A patch of leucines and valines bordered by arginines poses a mixed chemical problem: a binder has to cover greasy side chains while living next to long, positively charged ones. Such was the mostly helical site on this target, a Sel1 repeat protein from Acidovorax sp. Leaf78.

Target sequence: MMNLGFFYDEGLGTPASKHLAKIWYRKARHAGDFVASNNLAILFRERHAHRSSFHWFRKAALDGDGDAWVELAKCHLKGSGTSLSAARARECLRRAMRSRFITPAGREEAQALLRVQGVLQSLRYRRS

The starting minibinder, 64 residues long: MSPERAEELEREYRAAGVTTLEEVAEIVAKRGRPSPEEIAVIKAFMEREGLNGDAVLRDMGLIA

Structure prediction before any mutation:
Amino acid sequence: MMNLGFFYDEGLGTPASKHLAKIWYRKARHAGDFVASNNLAILFRERHAHRSSFHWFRKAALDGDGDAWVELAKCHLKGSGTSLSAARARECLRRAMRSRFITPAGREEAQALLRVQGVLQSLRYRRS
Amino acid sequence: MSPERAEELEREYRAAGVTTLEEVAEIVAKRGRPSPEEIAVIKAFMEREGLNGDAVLRDMGLIA
């Protein structure tokens, strides 16, 4: 994460600049809060400890990591570390789409999976 | 369900440049009630994306 909050806080001294520094500092701290959880989740996934991996992705997601919400959705669509559930996957994907902290790649993947689920759900209700 | 017919359909999608699960799902949805071959192709694309295709389709009520 950036030293941008530090730069704003030291460089300007105005009330507006101190407010901006506080905003950037909070963003940097928040991002740090879920980075460790993501690292643990990936470590456990590499070791095939899927329940532990799911736990740490869930902690990262609840701490605001939108990319972690996408990983949880995929866990639900694989039955990896959790019971398989298309409905829970869709909820995770919706949360990913509302997240402030998601990469462009993560957002695109969430959108694609949501569109697929919507189409598949429409197929279930068709009659001919 | 004929595996040969599902494989042929998959080749037709690829020849038309249809390469993603999203694309296949949208095409199948436009064609009315999906055939068993179309469901098999969707499952194959899901497996390529690392998803448990059989389990997801059962959970969604698309196959028994």

Every structure here was predicted, and every verdict on binding was inferred from those models, with nothing measured. A script chose each swap and applied it to the current lead, the best design up to that point. Residues named below with numbers up to 64 are the binder's, and those from 77 upward are the target's.

## Candidate 1: E38→N

Swapping E38→N left predicted binding about the same. Neither the glutamate nor its neutral replacement in helix 3 kept a steady hold on the target. A few contacts shifted elsewhere, but the starting design remained the current lead.

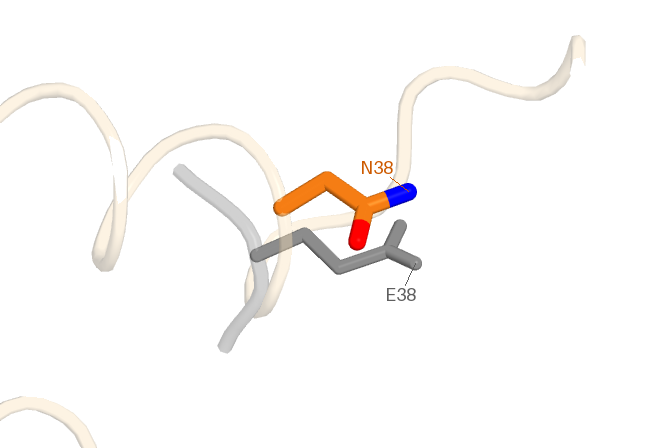
The E38→N swap, with the old side chain gray and the new one orange; target residues, blue in other close-ups, are too distant to appear. Each close-up shows one of several predicted models, with close polar atoms joined by dashes; the discussion ignores those that don't recur across predictions.

## Candidate 2: A29→E

A29→E gave a poorer predicted binder. In helix 2, A29 had hydrogen-bonded through its backbone to the target's R126. Glutamate can pair with arginine, but this candidate could not be placed reliably on the target, so the cause stayed unclear.

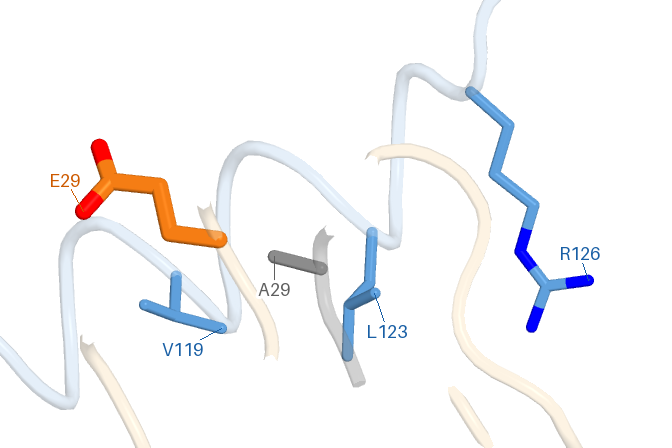
A29→E beside the target's V119, L123 and R126.

## Candidate 3: V24→I

With V24→I, the design was a poorer predicted binder, and its docking became uncertain. V24, in helix 2, had no lasting target contact to lose. The extra methyl group may have disturbed the binder's own packing.

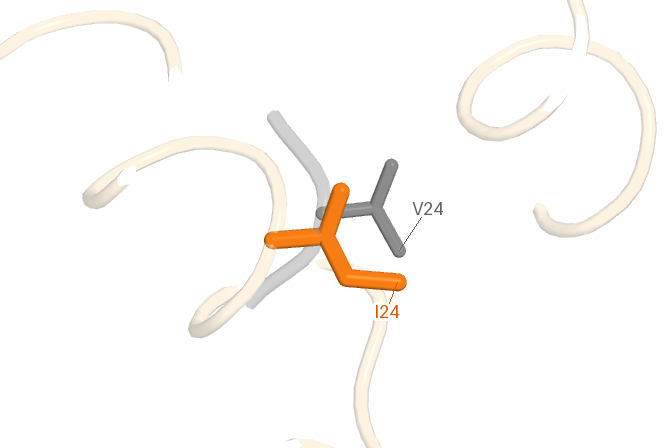
V24→I, with no target residue near enough to draw.

## Candidate 4: E22→S

E22→S produced a better predicted binder and became the current lead. The helix 2 glutamate had rested against the target's A112 and formed a salt bridge with R115. Serine kept only the A112 contact, while the binder's A25 gained V116 and M60 lost Q117. A shorter side chain may have let the helix settle more comfortably, outweighing an ion pair that had to compete with water.

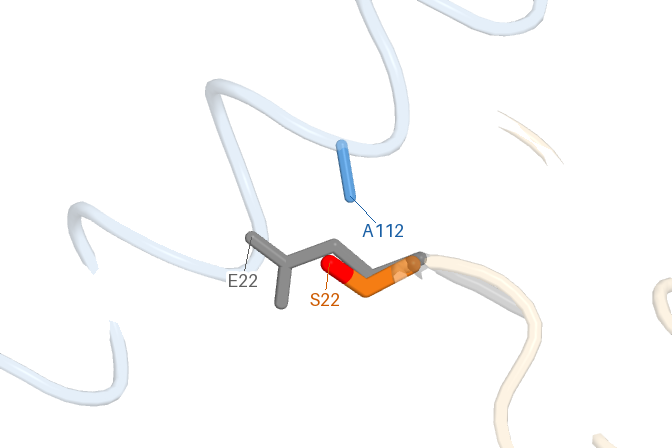
E22→S near the target's A112, with the old binder laid onto the new pose.

## Candidate 5: M60→F

A far poorer predicted binder came from M60→F. The methionine in helix 4 had nestled among the target's A86, L120 and Q121, whereas phenylalanine yielded no trustworthy complex. Both are hydrophobic, so shape probably mattered: methionine can bend into spaces that exclude a rigid ring.

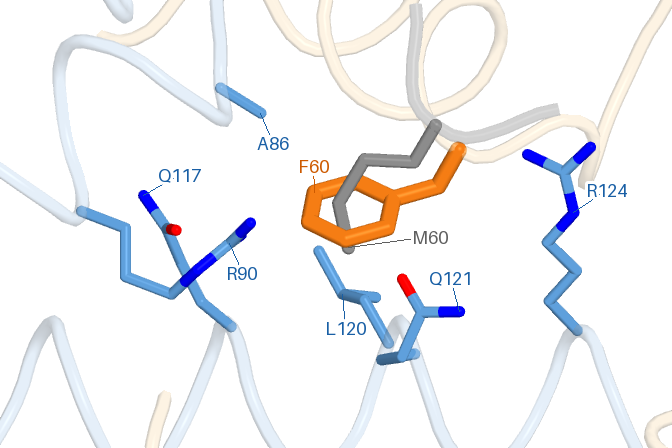
M60→F among target residues including A86, L120 and Q121.

## Candidate 6: V56→S

V56→S made the design a much poorer predicted binder. From helix 4, valine had covered the target's L77 and L84, and with serine the model found no dependable arrangement. A small hydroxyl-bearing side chain was probably a bad match for two leucines.

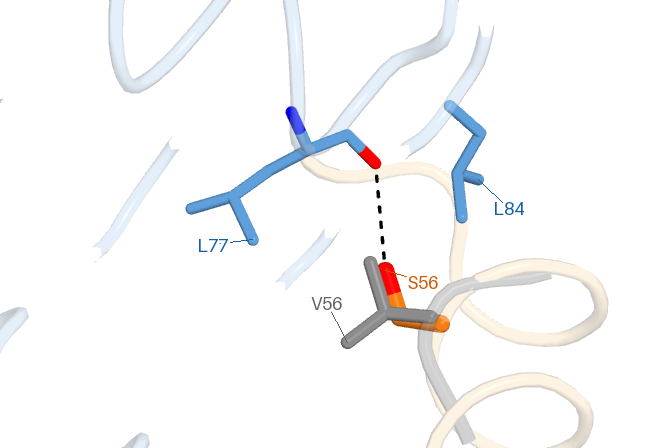
V56→S next to the target's L77 and L84.

## Candidate 7: I39→L

The I39→L candidate was a comparable predicted binder and was not kept. Isoleucine in helix 3 had pressed against the target's L123, while leucine only grazed L120 and L123. The position seemed to tolerate a differently branched hydrocarbon of the same size.

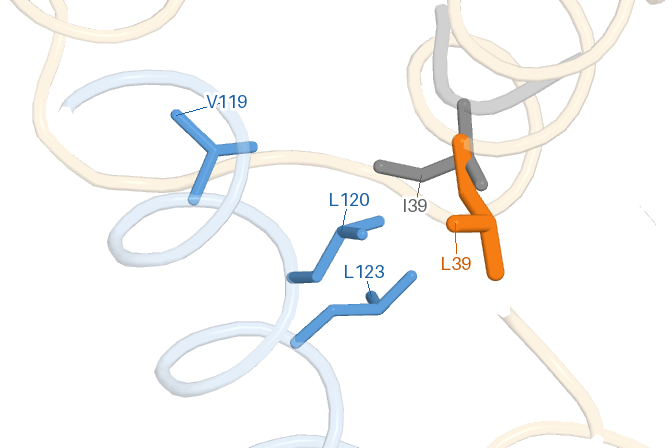
I39→L with the target's V119, L120 and L123.

## Candidate 8: L57→Q

L57→Q was a far poorer predicted binder. The helix 4 leucine had leaned on the target's L120, and its replacement left the binding mode unresolved. Burying glutamine's amide against a leucine would likely cost hydrogen bonds to water and return none.

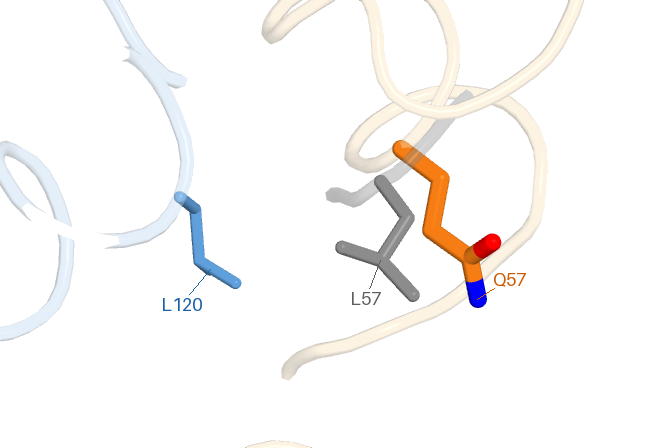
L57→Q beside the target's L120.

## Candidate 9: N52→H

The swap N52→H led to a poorer predicted binder. In the loop before helix 4, asparagine had touched the target's K78 and L84 and shared a backbone hydrogen bond with L77. Histidine retained only K78, and the binder's A55 and L62 lost L84 and L123, respectively. The bulkier ring may have fitted this loop badly.

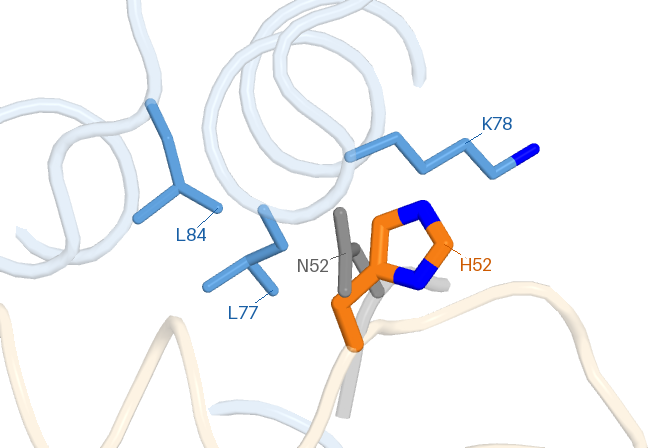
N52→H near the target's L77, K78 and L84.

## Candidate 10: A25→L

After A25→L, the design was a poorer predicted binder. Alanine in helix 2 had sat against the target's R115 and V116, but the leucine version had no convincing placement. Where a methyl group already reached the target, there was perhaps little room for more.

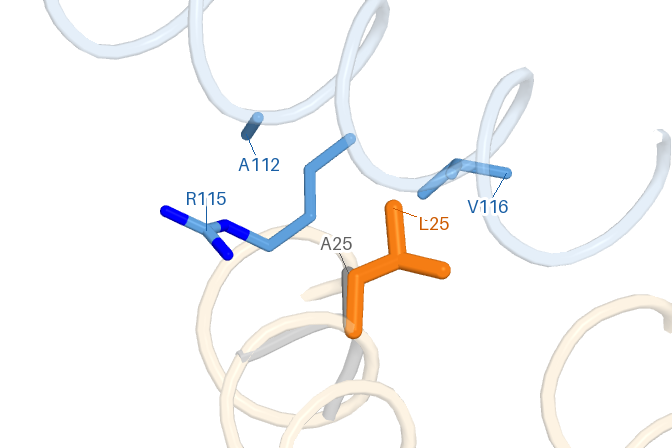
A25→L laid onto the earlier design's pose, with the target's A112, R115 and V116.

## Candidate 11: E26→I

E26→I resulted in a much poorer predicted binder, with no clear docking. The helix 2 glutamate had only brushed the target's R115, too little contact to explain the drop. Lost charge attraction, or a branched hydrophobic group in a wet spot, may have contributed.

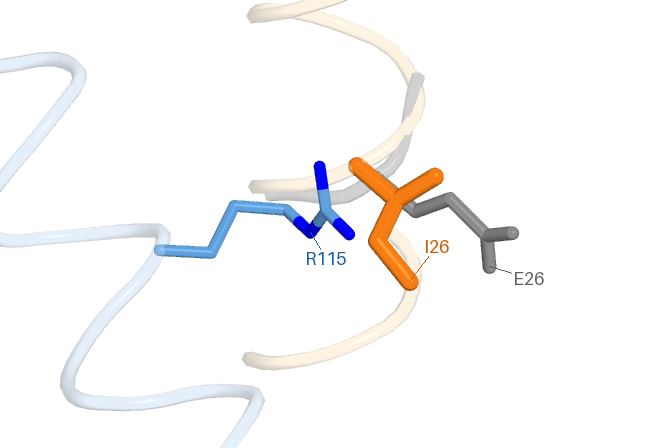
E26→I laid onto the earlier design's pose, near the target's R115.

## Candidate 12: L62→F

L62→F turned out a far poorer predicted binder. In the binder's tail, leucine had contacted the target's L120, L123 and R124, with a backbone hydrogen bond to R127. With phenylalanine the complex became uncertain, suggesting that a broad, flat ring could not reproduce that fit.

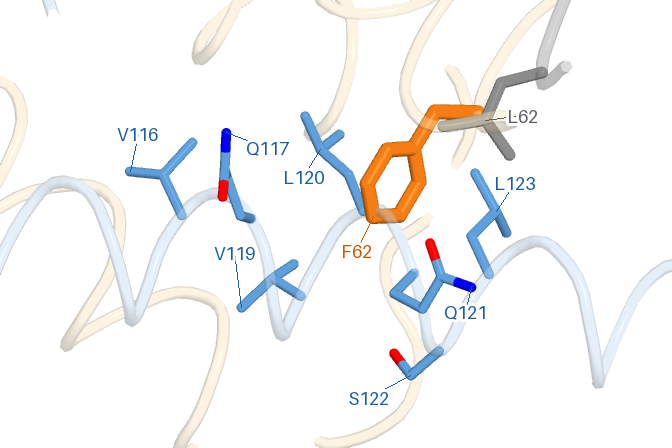
L62→F laid onto the earlier design's pose, with target residues including L120, Q121 and L123.

## Candidate 13: N52→S

N52→S made a better predicted binder and joined E22→S in the current lead. Serine merely skimmed the target's L77, giving up asparagine's backbone bond and its contacts with K78 and L84. Elsewhere, the binder's V28 gained V119, M46 gained V116 and D59 gained S85, while A25 lost V116 and both A55 and V56 lost L84. A smaller loop residue may have freed the binder to sit better along the target's hydrophobic helix.

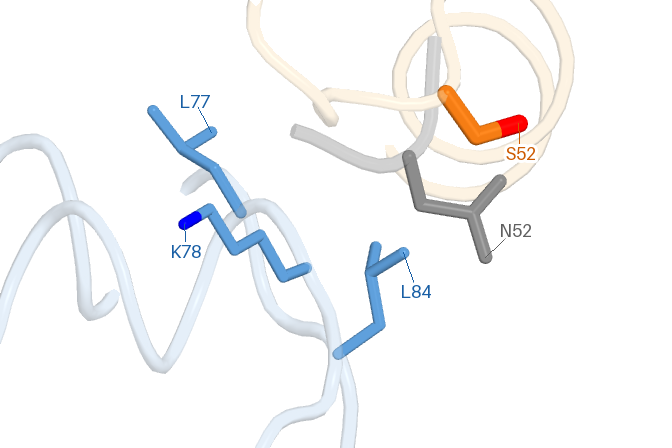
N52→S alongside the target's L77, K78 and L84.

## Candidate 14: A44→V

A better predicted binder emerged from A44→V, and the swap was carried forward. Neither residue at this helix 3 position held a steady target contact, yet the binder's R33 now reached Y125 and P36 reached R126. The benefit was presumably indirect, perhaps through packing inside the binder.

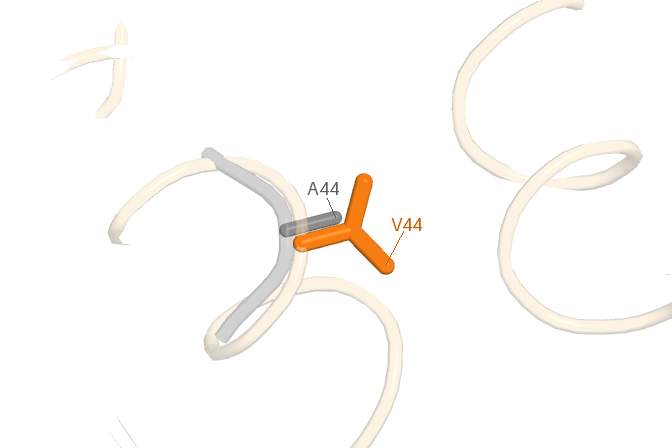
A44→V, with no target residue close enough to show.

## Candidate 15: S52→N

Restoring asparagine with S52→N gave a far poorer predicted binder. Serine had by now no stable target contact, and asparagine recovered its backbone bond to L77 and its contacts with K78 and L84. However, the binder's R33, P34 and P36 lost their links to the target's Y125 and R126. Anchoring one end of the interface apparently came at the other's expense.

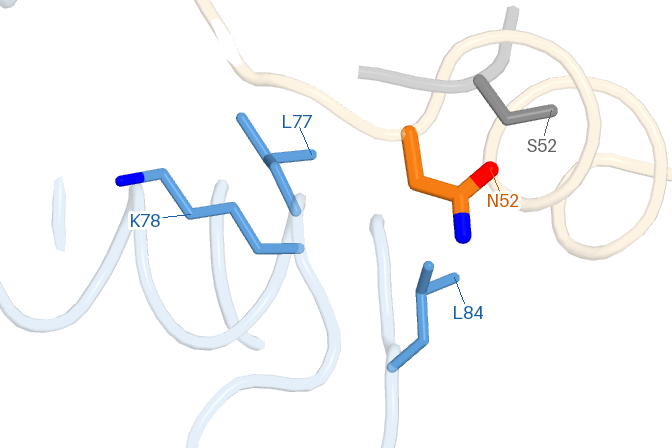
S52→N with the target's L77, K78 and L84.

## Candidate 16: A29→E

Tried on the current lead, A29→E was a much poorer predicted binder. Alanine now lay against the target's R115, and glutamate kept that contact and added a salt bridge. Despite some gains elsewhere, the binder's R33 lost Y125, V56 lost L120 and L57 lost L123. The ion pair seemingly could not repay that lost packing.

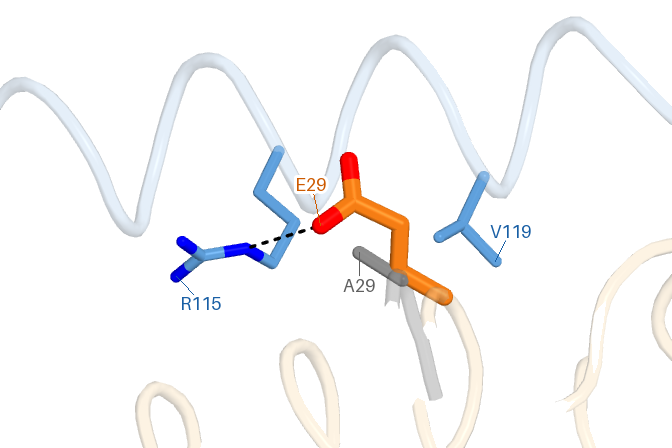
A29→E beside the target's R115 and V119.

## Candidate 17: E38→N

This time E38→N yielded a far poorer predicted binder. Position 38 still had no steady partner, but the binder shifted: S22 and A25 engaged the target, while A29 lost R115, R33 lost Y125 and P34 lost V119. The contacts did not reveal why it moved. A swap that had been neutral in the starting design was costly in this one.

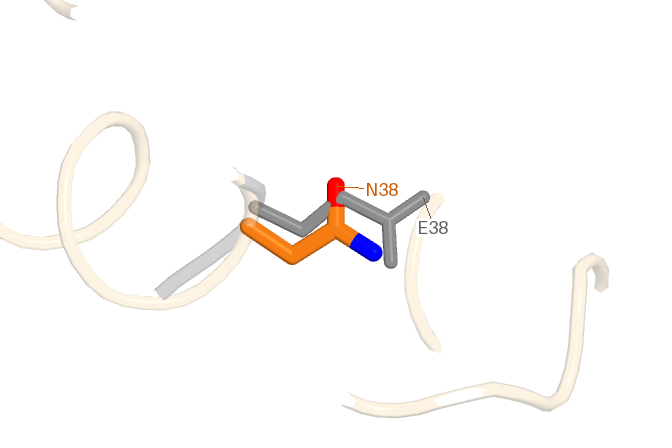
E38→N with the old binder laid onto the new pose and no target residue within drawing range.

## Candidate 18: A64→P

Predicted binding was essentially unchanged by A64→P, so the current lead stood. Neither residue engaged the target consistently, and at the end of the chain proline probably had little structure to disrupt.

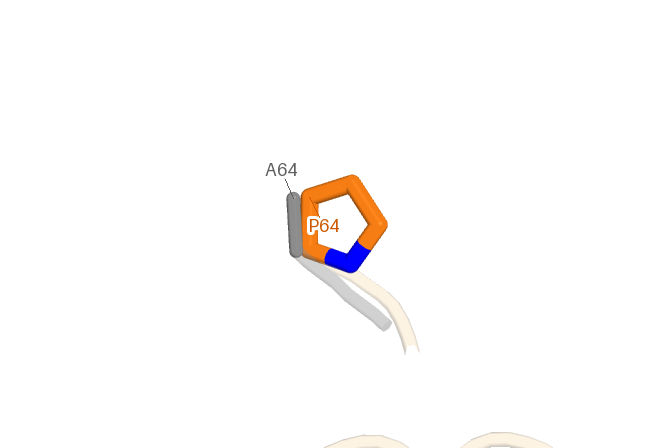
A64→P, with no target residue nearby to draw.

## What the predictions favored

The best design was candidate 14, carrying E22→S + A44→V + N52→S. It was a far better predicted binder than the start, with a confidently modelled interface.

Final sequence: MSPERAEELEREYRAAGVTTLSEVAEIVAKRGRPSPEEIAVIKVFMEREGLSGDAVLRDMGLIA

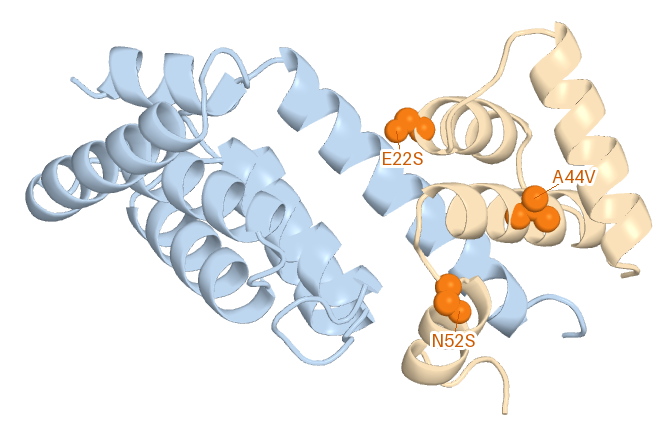
The whole final complex, with the target pale blue, the binder pale orange and side chains that differ from the start as orange spheres.

Above all, the predictions favored aliphatic side chains and methionine over the target's V116, V119, L120 and L123. The binder covered these with L21, V28, P34, I39, I42, M46, V56, L57 and M60. At one end, its L51 and V56 met the target's L77, and D59 hydrogen-bonded to the backbone of A86. At the other, its R33, P34 and P36 held Y125 and R126, while L62 lay against Q121 and R124.

Around that core, the models preferred small residues, with serine at binder positions 22 and 52 and alanine at 25 and 29. They also favored keeping E26 beside the target's R115 and, away from the interface, having valine at 44 and glutamate at 38.

The predictions argued against polar replacements at 56 and 57, aromatic rings at 52, 60 and 62, and extra bulk at 24 and 25. They also discouraged pursuing a salt bridge to the target's R115 from position 22 or 29, or a backbone bond to L77 from position 52, at the cost of packing elsewhere.